# Nanobody recognition of a helix and strand on a nucleotidyltransferase domain

The surface covered by the nanobody combines a helix rich in aromatic side chains with a neighbouring strand, whose backbone is open to hydrogen bonding, and adjoining loops. It belongs to a polymerase beta nucleotidyltransferase domain-containing protein from Methanosarcinales. All structures and effects described here were computed rather than measured, and real binding may differ.

Target sequence: MISKNDKLLILKYAKKYKLTRVILFGSSSERTDANDIDIGVIGLAPESFFDFCWELYRDLSKPLDVIDLSKDCLFNKLVKRDGVVLYG

Starting nanobody: QVKLQESGGGLVQPGESLTLSCAVSVRGFIVNAMGWYRQAPGKQREMVASITRNGEPDYLDSVKGRFTVSRDNTKNTVKLQMNSLKPEDTAIYYCNAMLQDPYRVRNYWGQGTQVTVSS

Residues are numbered sequentially along each chain, not by an antibody scheme. Each trial mutated the reference, meaning the best design so far, and was compared with it.

## 1. Met98Leu/Arg104Gly/Val105Ile/Arg106Leu

In the binder's CDR3, Met98 lay against target Trp54 and Tyr57, Arg104 against Ile67, and Arg106 against Asp65. Val105 touched target Phe49 and Cys53 and hydrogen-bonded to Val66, backbone to backbone. The prediction flagged a possible loss of affinity. No reliable complex emerged, so no single mutation could be blamed.

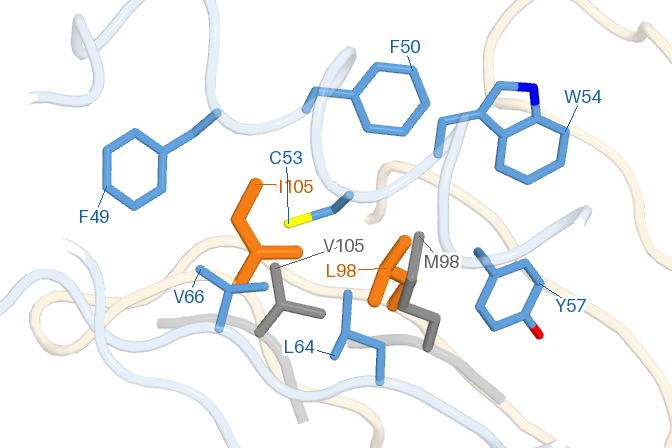
Val105Ile and Met98Leu near target Phe49, Cys53, Trp54, Tyr57 and Val66, with old side chains gray, new ones orange and target residues blue. In every panel, a dashed line is a polar contact in that particular model; the discussion ignores those that don't recur across predictions.

## 2. Ile51Phe

Ile51, in CDR2, had no persistent contact with the target. The mutant was predicted to bind less readily, and its placement was uncertain. Contacts did not explain this, although a bulky ring might have disturbed the nanobody's own packing.

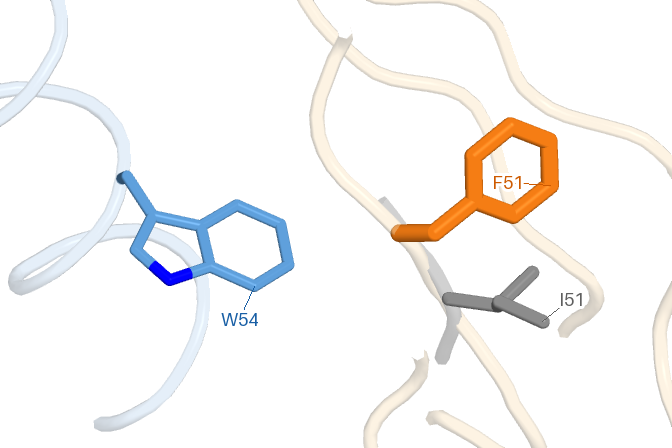
Ile51Phe, shown with target Trp54.

## 3. Ser50Asp

Ser50, also in CDR2, only grazed target Trp54 and Tyr57. With aspartate, the modelled grip was worse and no dependable binding mode was found. A carboxylate beside these rings would probably have lost water without gaining a charged partner.

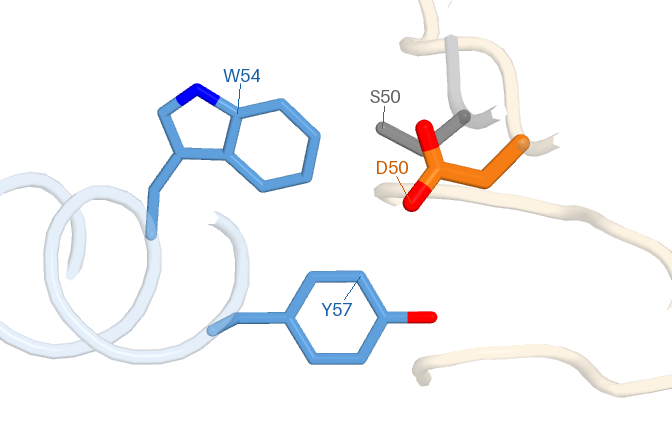
Ser50Asp beside target Trp54 and Tyr57.

## 4. Gly35Ser/Glu56Arg/Asp58Ser/Asn107Ser

Gly35 in CDR1 brushed target Tyr57, while Glu56 and Asp58 in CDR2 brushed Trp54 and Arg58, respectively. Asn107 in CDR3 touched target Tyr57 and Pro63 and hydrogen-bonded to Asp65 and the Leu64 backbone. Together the mutations strengthened predicted binding, and this design became the reference.

Ser35 hydrogen-bonded to target Tyr57, Ser107 retained the bonds to Asp65, and Arg56 and Ser58 stayed peripheral. Binder Met98 shifted from Trp54 to Cys53, Asn96 reached Pro63, and Gln100 reached Phe49. The new bond, the repacking or the removal of acidic groups could each have contributed.

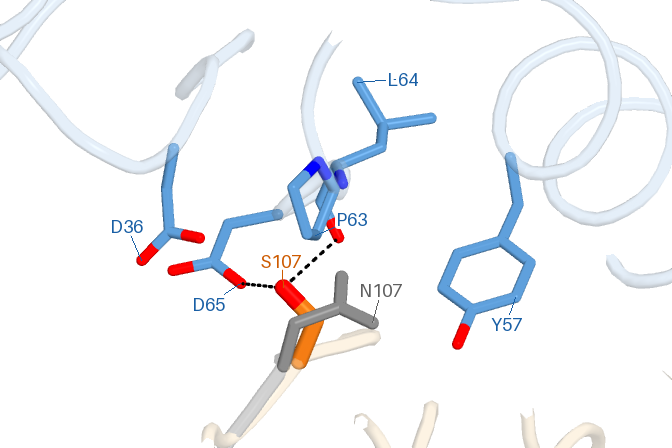
Asn107Ser among target Asp36, Tyr57, Pro63, Leu64 and Asp65.

## 5. Val105Ala

Val105 sat between the target's helix and strand, touching Phe49 and Cys53 and bonding to the Val66 backbone. The calculation signalled a large gain in affinity, and the mutant became the reference.

Ala105 gave up Phe49 but kept the other interactions. Binder Asn32 gained a hydrogen bond to the target Phe50 backbone, and Gln100 met Cys53. The smaller side chain probably let the binder settle closer to the helix.

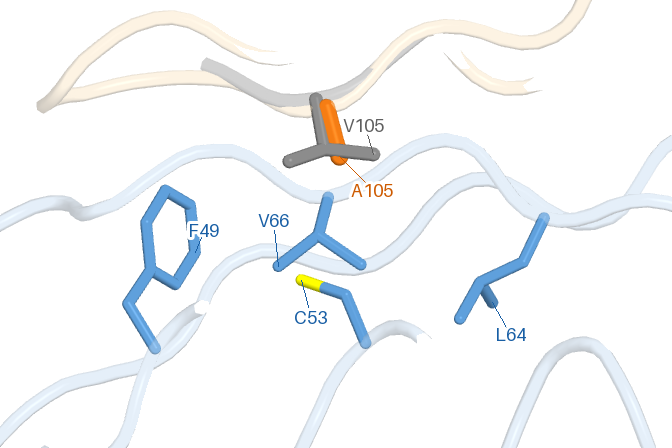
Val105Ala with target Phe49, Cys53, Leu64 and Val66.

## 6. Ala33Ile/Gln100Phe/Ala105Asn

Ala33 in CDR1 rested on target Tyr57, Gln100 in CDR3 on Phe50 and Cys53, and Ala105 on Cys53. The variant was expected to bind much less readily and could not be placed reliably. Every replacement added bulk against the helix, suggesting crowding.

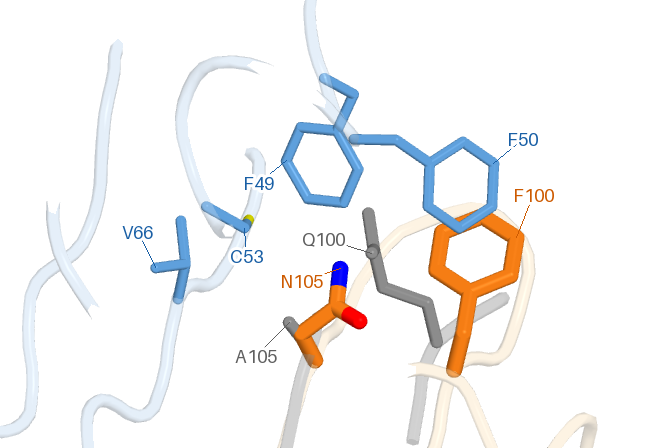
Ala105Asn and Gln100Phe near target Phe49, Phe50, Cys53 and Val66.

## 7. Ala105Pro

Besides touching target Cys53, Ala105 paired its backbone with that of Val66. With proline, the predicted grip was far worse and the complex was poorly defined. Proline lacks an amide hydrogen and restricts the backbone, either of which could have broken this strand pairing.

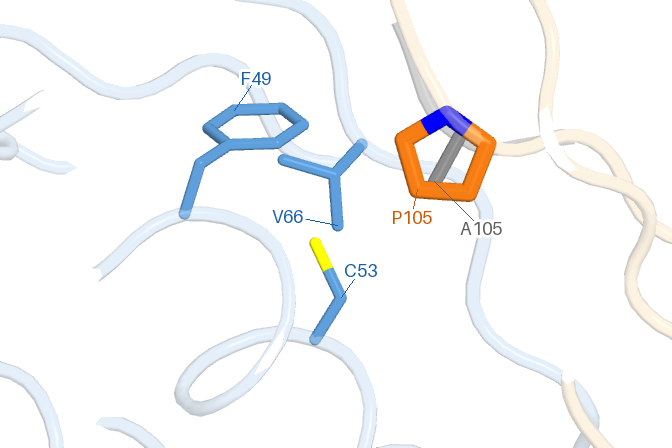
Ala105Pro near target Phe49, Cys53 and Val66.

## 8. Thr52Ala/Asn96Tyr/Tyr103Phe/Ser107Val

Thr52 in CDR2 touched target Trp54. In CDR3, Asn96 hydrogen-bonded to Tyr57 and touched Pro63, Tyr103 bonded to the Asp68 backbone and touched Lys71, and Ser107 bonded to Leu64 and Asp65. These mutations weakened computed binding.

Ala52 and Phe103 preserved their predecessors' contacts. Tyr96, however, lost the bonds to target Tyr57, Val107 lost the bond to Leu64 despite broader packing, and framework Trp109 lost its bond to Asp36. The added nonpolar contact apparently did not repay the missing hydrogen bonds.

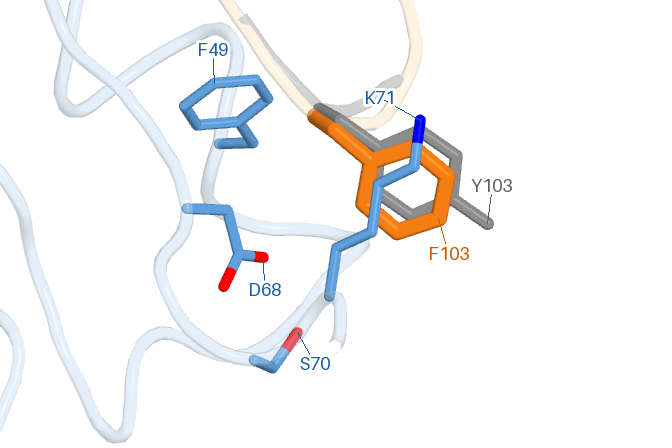
Tyr103Phe with target Phe49, Asp68, Ser70 and Lys71.

## 9. Ala105Asn

Ala105, which faced target Cys53 and bonded to Val66, was here replaced by asparagine with no accompanying mutation. The model pointed to a large loss of affinity.

Asn105 kept both interactions and reached target Phe49. Binder Ser107 exchanged its bond to Leu64 for one to Asp36, while the Asn32 bond to Phe50 and the Gln100 contact with Cys53, both acquired with alanine, disappeared. As valine had also fared worse than alanine, size was the likeliest problem, perhaps compounded by burying a polar amide.

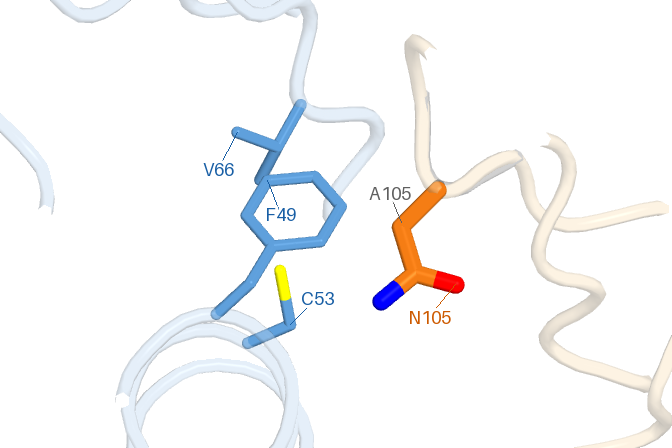
Ala105Asn against target Phe49, Cys53 and Val66.

## 10. Asn32Leu

Asn32, in CDR1, lay against target Phe50 and hydrogen-bonded to its backbone. The leucine variant was predicted to engage the target much less readily.

Leu32 still touched Phe50 but lost the bond. CDR3 also shifted, gaining some contacts but losing the bonds from binder Tyr103 to target Asp68 and from Ser107 to Leu64. The asparagine amide seemed to fix the binder's position as a similarly sized hydrocarbon could not.

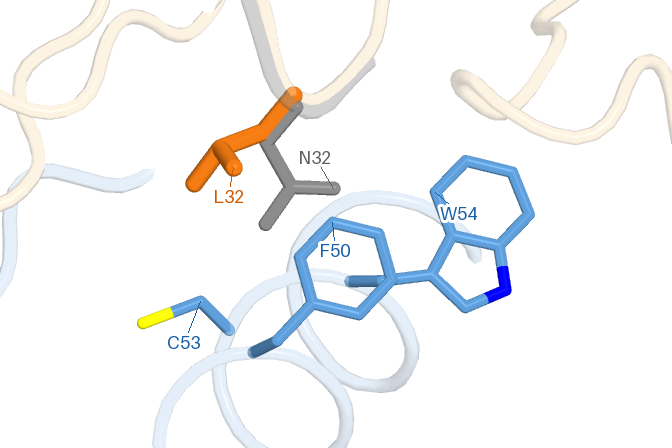
Asn32Leu beside target Phe50, Cys53 and Trp54.

## 11. Ser35Tyr/Arg104Val/Ser107Gln

Ser35 hydrogen-bonded to target Tyr57, Arg104 lay along Ile67, and Ser107 touched Pro63 while bonding to Leu64 and Asp65. With these mutations the computed hold was far poorer, and no trustworthy arrangement was obtained. Tyr35 may have collided with target Tyr57, but its effect was not isolated.

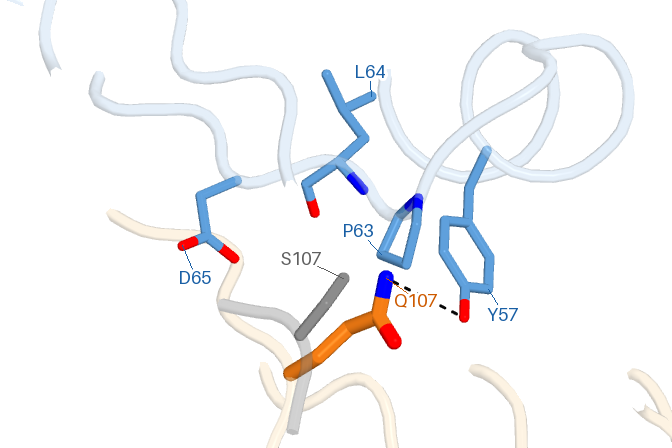
Ser107Gln near target Tyr57, Pro63, Leu64 and Asp65.

## 12. Thr52Leu/Arg104Gly/Ala105Asn

Thr52 contacted target Trp54, Arg104 contacted Ile67, and Ala105 contacted Cys53 and Val66. The combination greatly weakened predicted binding and left the docking unresolved. Ala105Asn had caused a large loss alone, so little could be inferred about its companions.

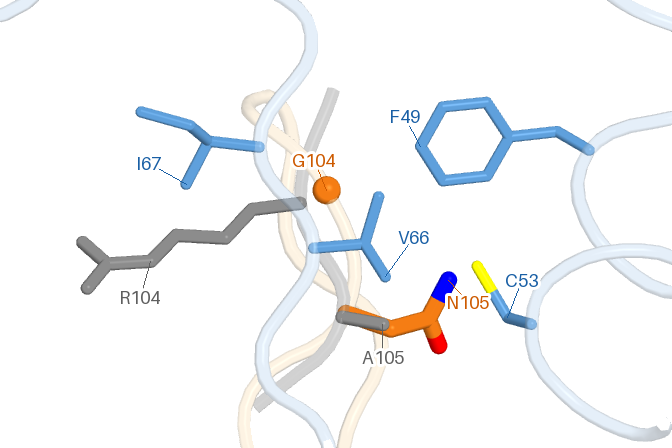
Ala105Asn and Arg104Gly with target Phe49, Cys53, Val66 and Ile67.

## 13. Ala33Ile/Ile51Gln/Arg104Asp

Ala33 touched target Tyr57 and Arg104 touched Ile67, while Ile51 made no lasting contact. A steep fall in affinity was forecast.

Ile33 extended to target Trp54, Gln51 stayed out of contact, and Asp104 still met Ile67. Binder Asn32 lost its bond to Phe50, and Asn96 its backbone bond to Tyr57. Ile33 may have displaced CDR1, or Asp104 may have been repelled by the strand's aspartates.

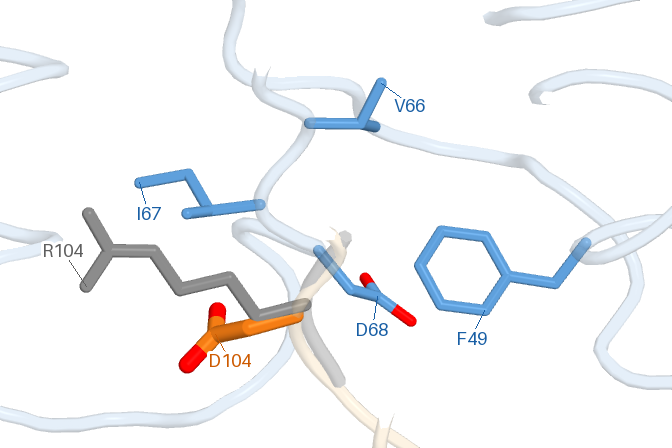
Arg104Asp with target Phe49, Val66, Ile67 and Asp68.

## 14. Ser35Gly/Asp101Tyr/Ser107Asn

Ser35 bonded to target Tyr57, Asp101 in CDR3 skimmed Phe49, and Ser107 bonded to Leu64 and Asp65. With these mutations, two of which restored starting residues, the modelled grip improved, and the design became the reference.

Gly35 bonded to target Tyr57 through its backbone, and Tyr101 made no stable contact. Asn107 kept serine's bonds and added others to Asp36 and Asp65, although binder Trp109 lost its own to Asp36. Binder Ile30, Asn32 and Ser50 gained contacts with target Phe50, Trp54 and Tyr57, respectively. The longer amide plausibly suited the aspartates, but the credit could not be apportioned.

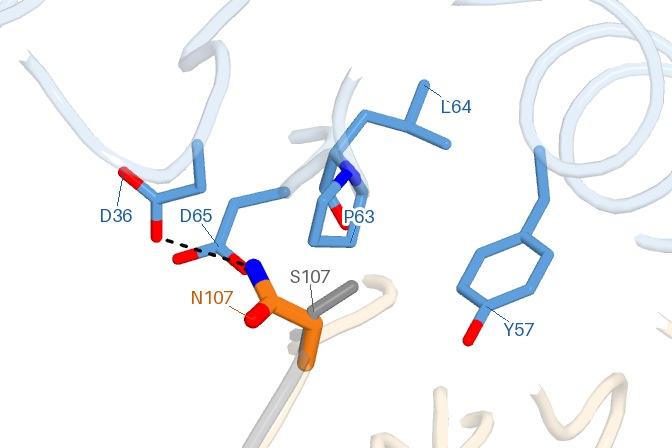
Ser107Asn among target Asp36, Tyr57, Pro63, Leu64 and Asp65.

## 15. Ser50Asp/Ser58Asn/Tyr103Trp

Ser50 now rested against target Tyr57, Ser58 grazed Arg58, and Tyr103 touched Asp68 and bonded to its backbone. The mutations sharply weakened predicted binding.

Trp103 kept those interactions and added target Lys71, while Asn58 remained marginal. Asp50 drew back from Tyr57, binder Ile30 left Phe50, and Asn32 lost both Trp54 and its bond to Phe50. Aspartate at position 50, unfavourable alone in trial 3, was the leading suspect.

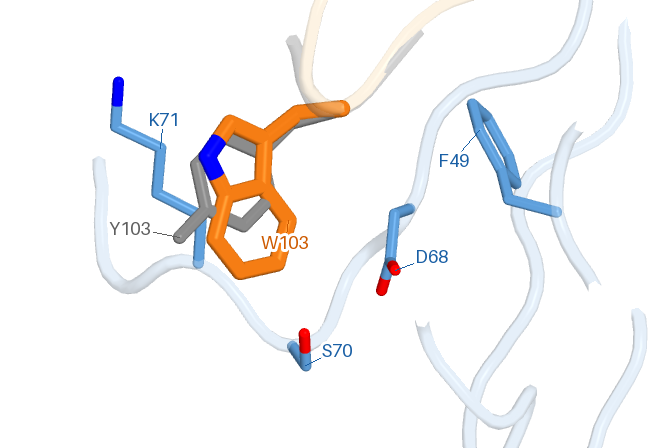
Tyr103Trp with target Phe49, Asp68, Ser70 and Lys71.

## 16. Asn32Phe/Asn96Leu/Tyr103Val/Arg104Ile

Asn32 and Asn96 hydrogen-bonded to target Phe50 and Tyr57, respectively, while Tyr103 paired with Asp68 and Arg104 touched Ile67. The variant was expected to bind far less readily, and no convincing complex formed in the model. Removing both amides probably contributed, consistent with trials 8 and 10.

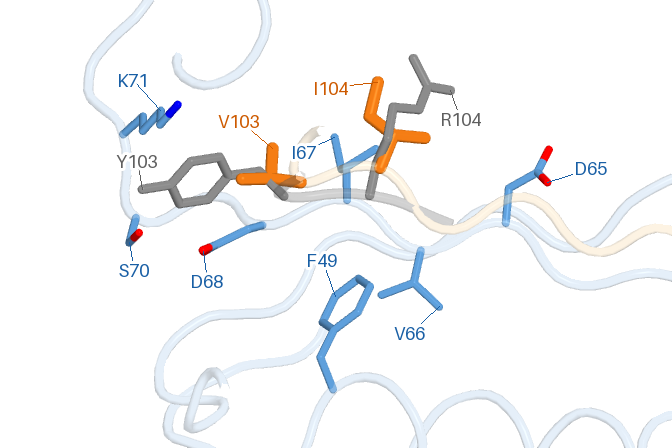
Tyr103Val and Arg104Ile with target Phe49, Asp65, Val66, Ile67 and Asp68.

## The final design and the target's preferences

The best design was that of trial 14, which carried Glu56Arg/Asp58Ser/Asp101Tyr/Val105Ala relative to the start. Its predicted binding was far better, and its interface was modelled with confidence. Only Val105Ala had been tested alone, and binder Arg56 lay close to the like charge of target Arg58.

Final nanobody: QVKLQESGGGLVQPGESLTLSCAVSVRGFIVNAMGWYRQAPGKQREMVASITRNGRPSYLDSVKGRFTVSRDNTKNTVKLQMNSLKPEDTAIYYCNAMLQYPYRARNYWGQGTQVTVSS

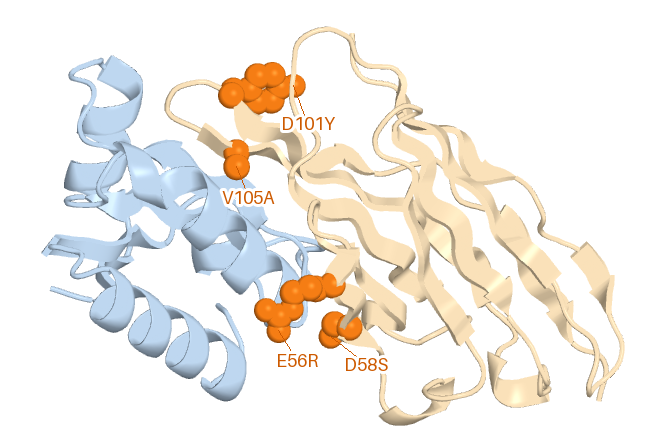
The final complex, with the target pale blue, the binder pale orange and side chains differing from the start as orange spheres.

The predictions favoured a binder that paired its CDR3 backbone with the target strand, through positions 103, 105 and 107 to Asp68, Val66 and Asp65, while fitting closely against the helix. The clearest preferences were for a small side chain at 105, alanine facing target Cys53, and for asparagine at 32, bonding to the Phe50 backbone.

Combined mutations gave weaker support for Asn96 and small residues at 33 and 35 around target Tyr57, and for asparagine or serine at 107 near Leu64 and Asp65. Binder Met98, Gln100, Thr52 and Arg104, with framework Tyr37 and Trp109, supplied the surrounding packing. The predictions argued against proline or extra bulk at 105, aspartate at 50, phenylalanine at 51, and exchanging hydrogen-bonding amides for hydrophobic groups, however aromatic the opposing surface.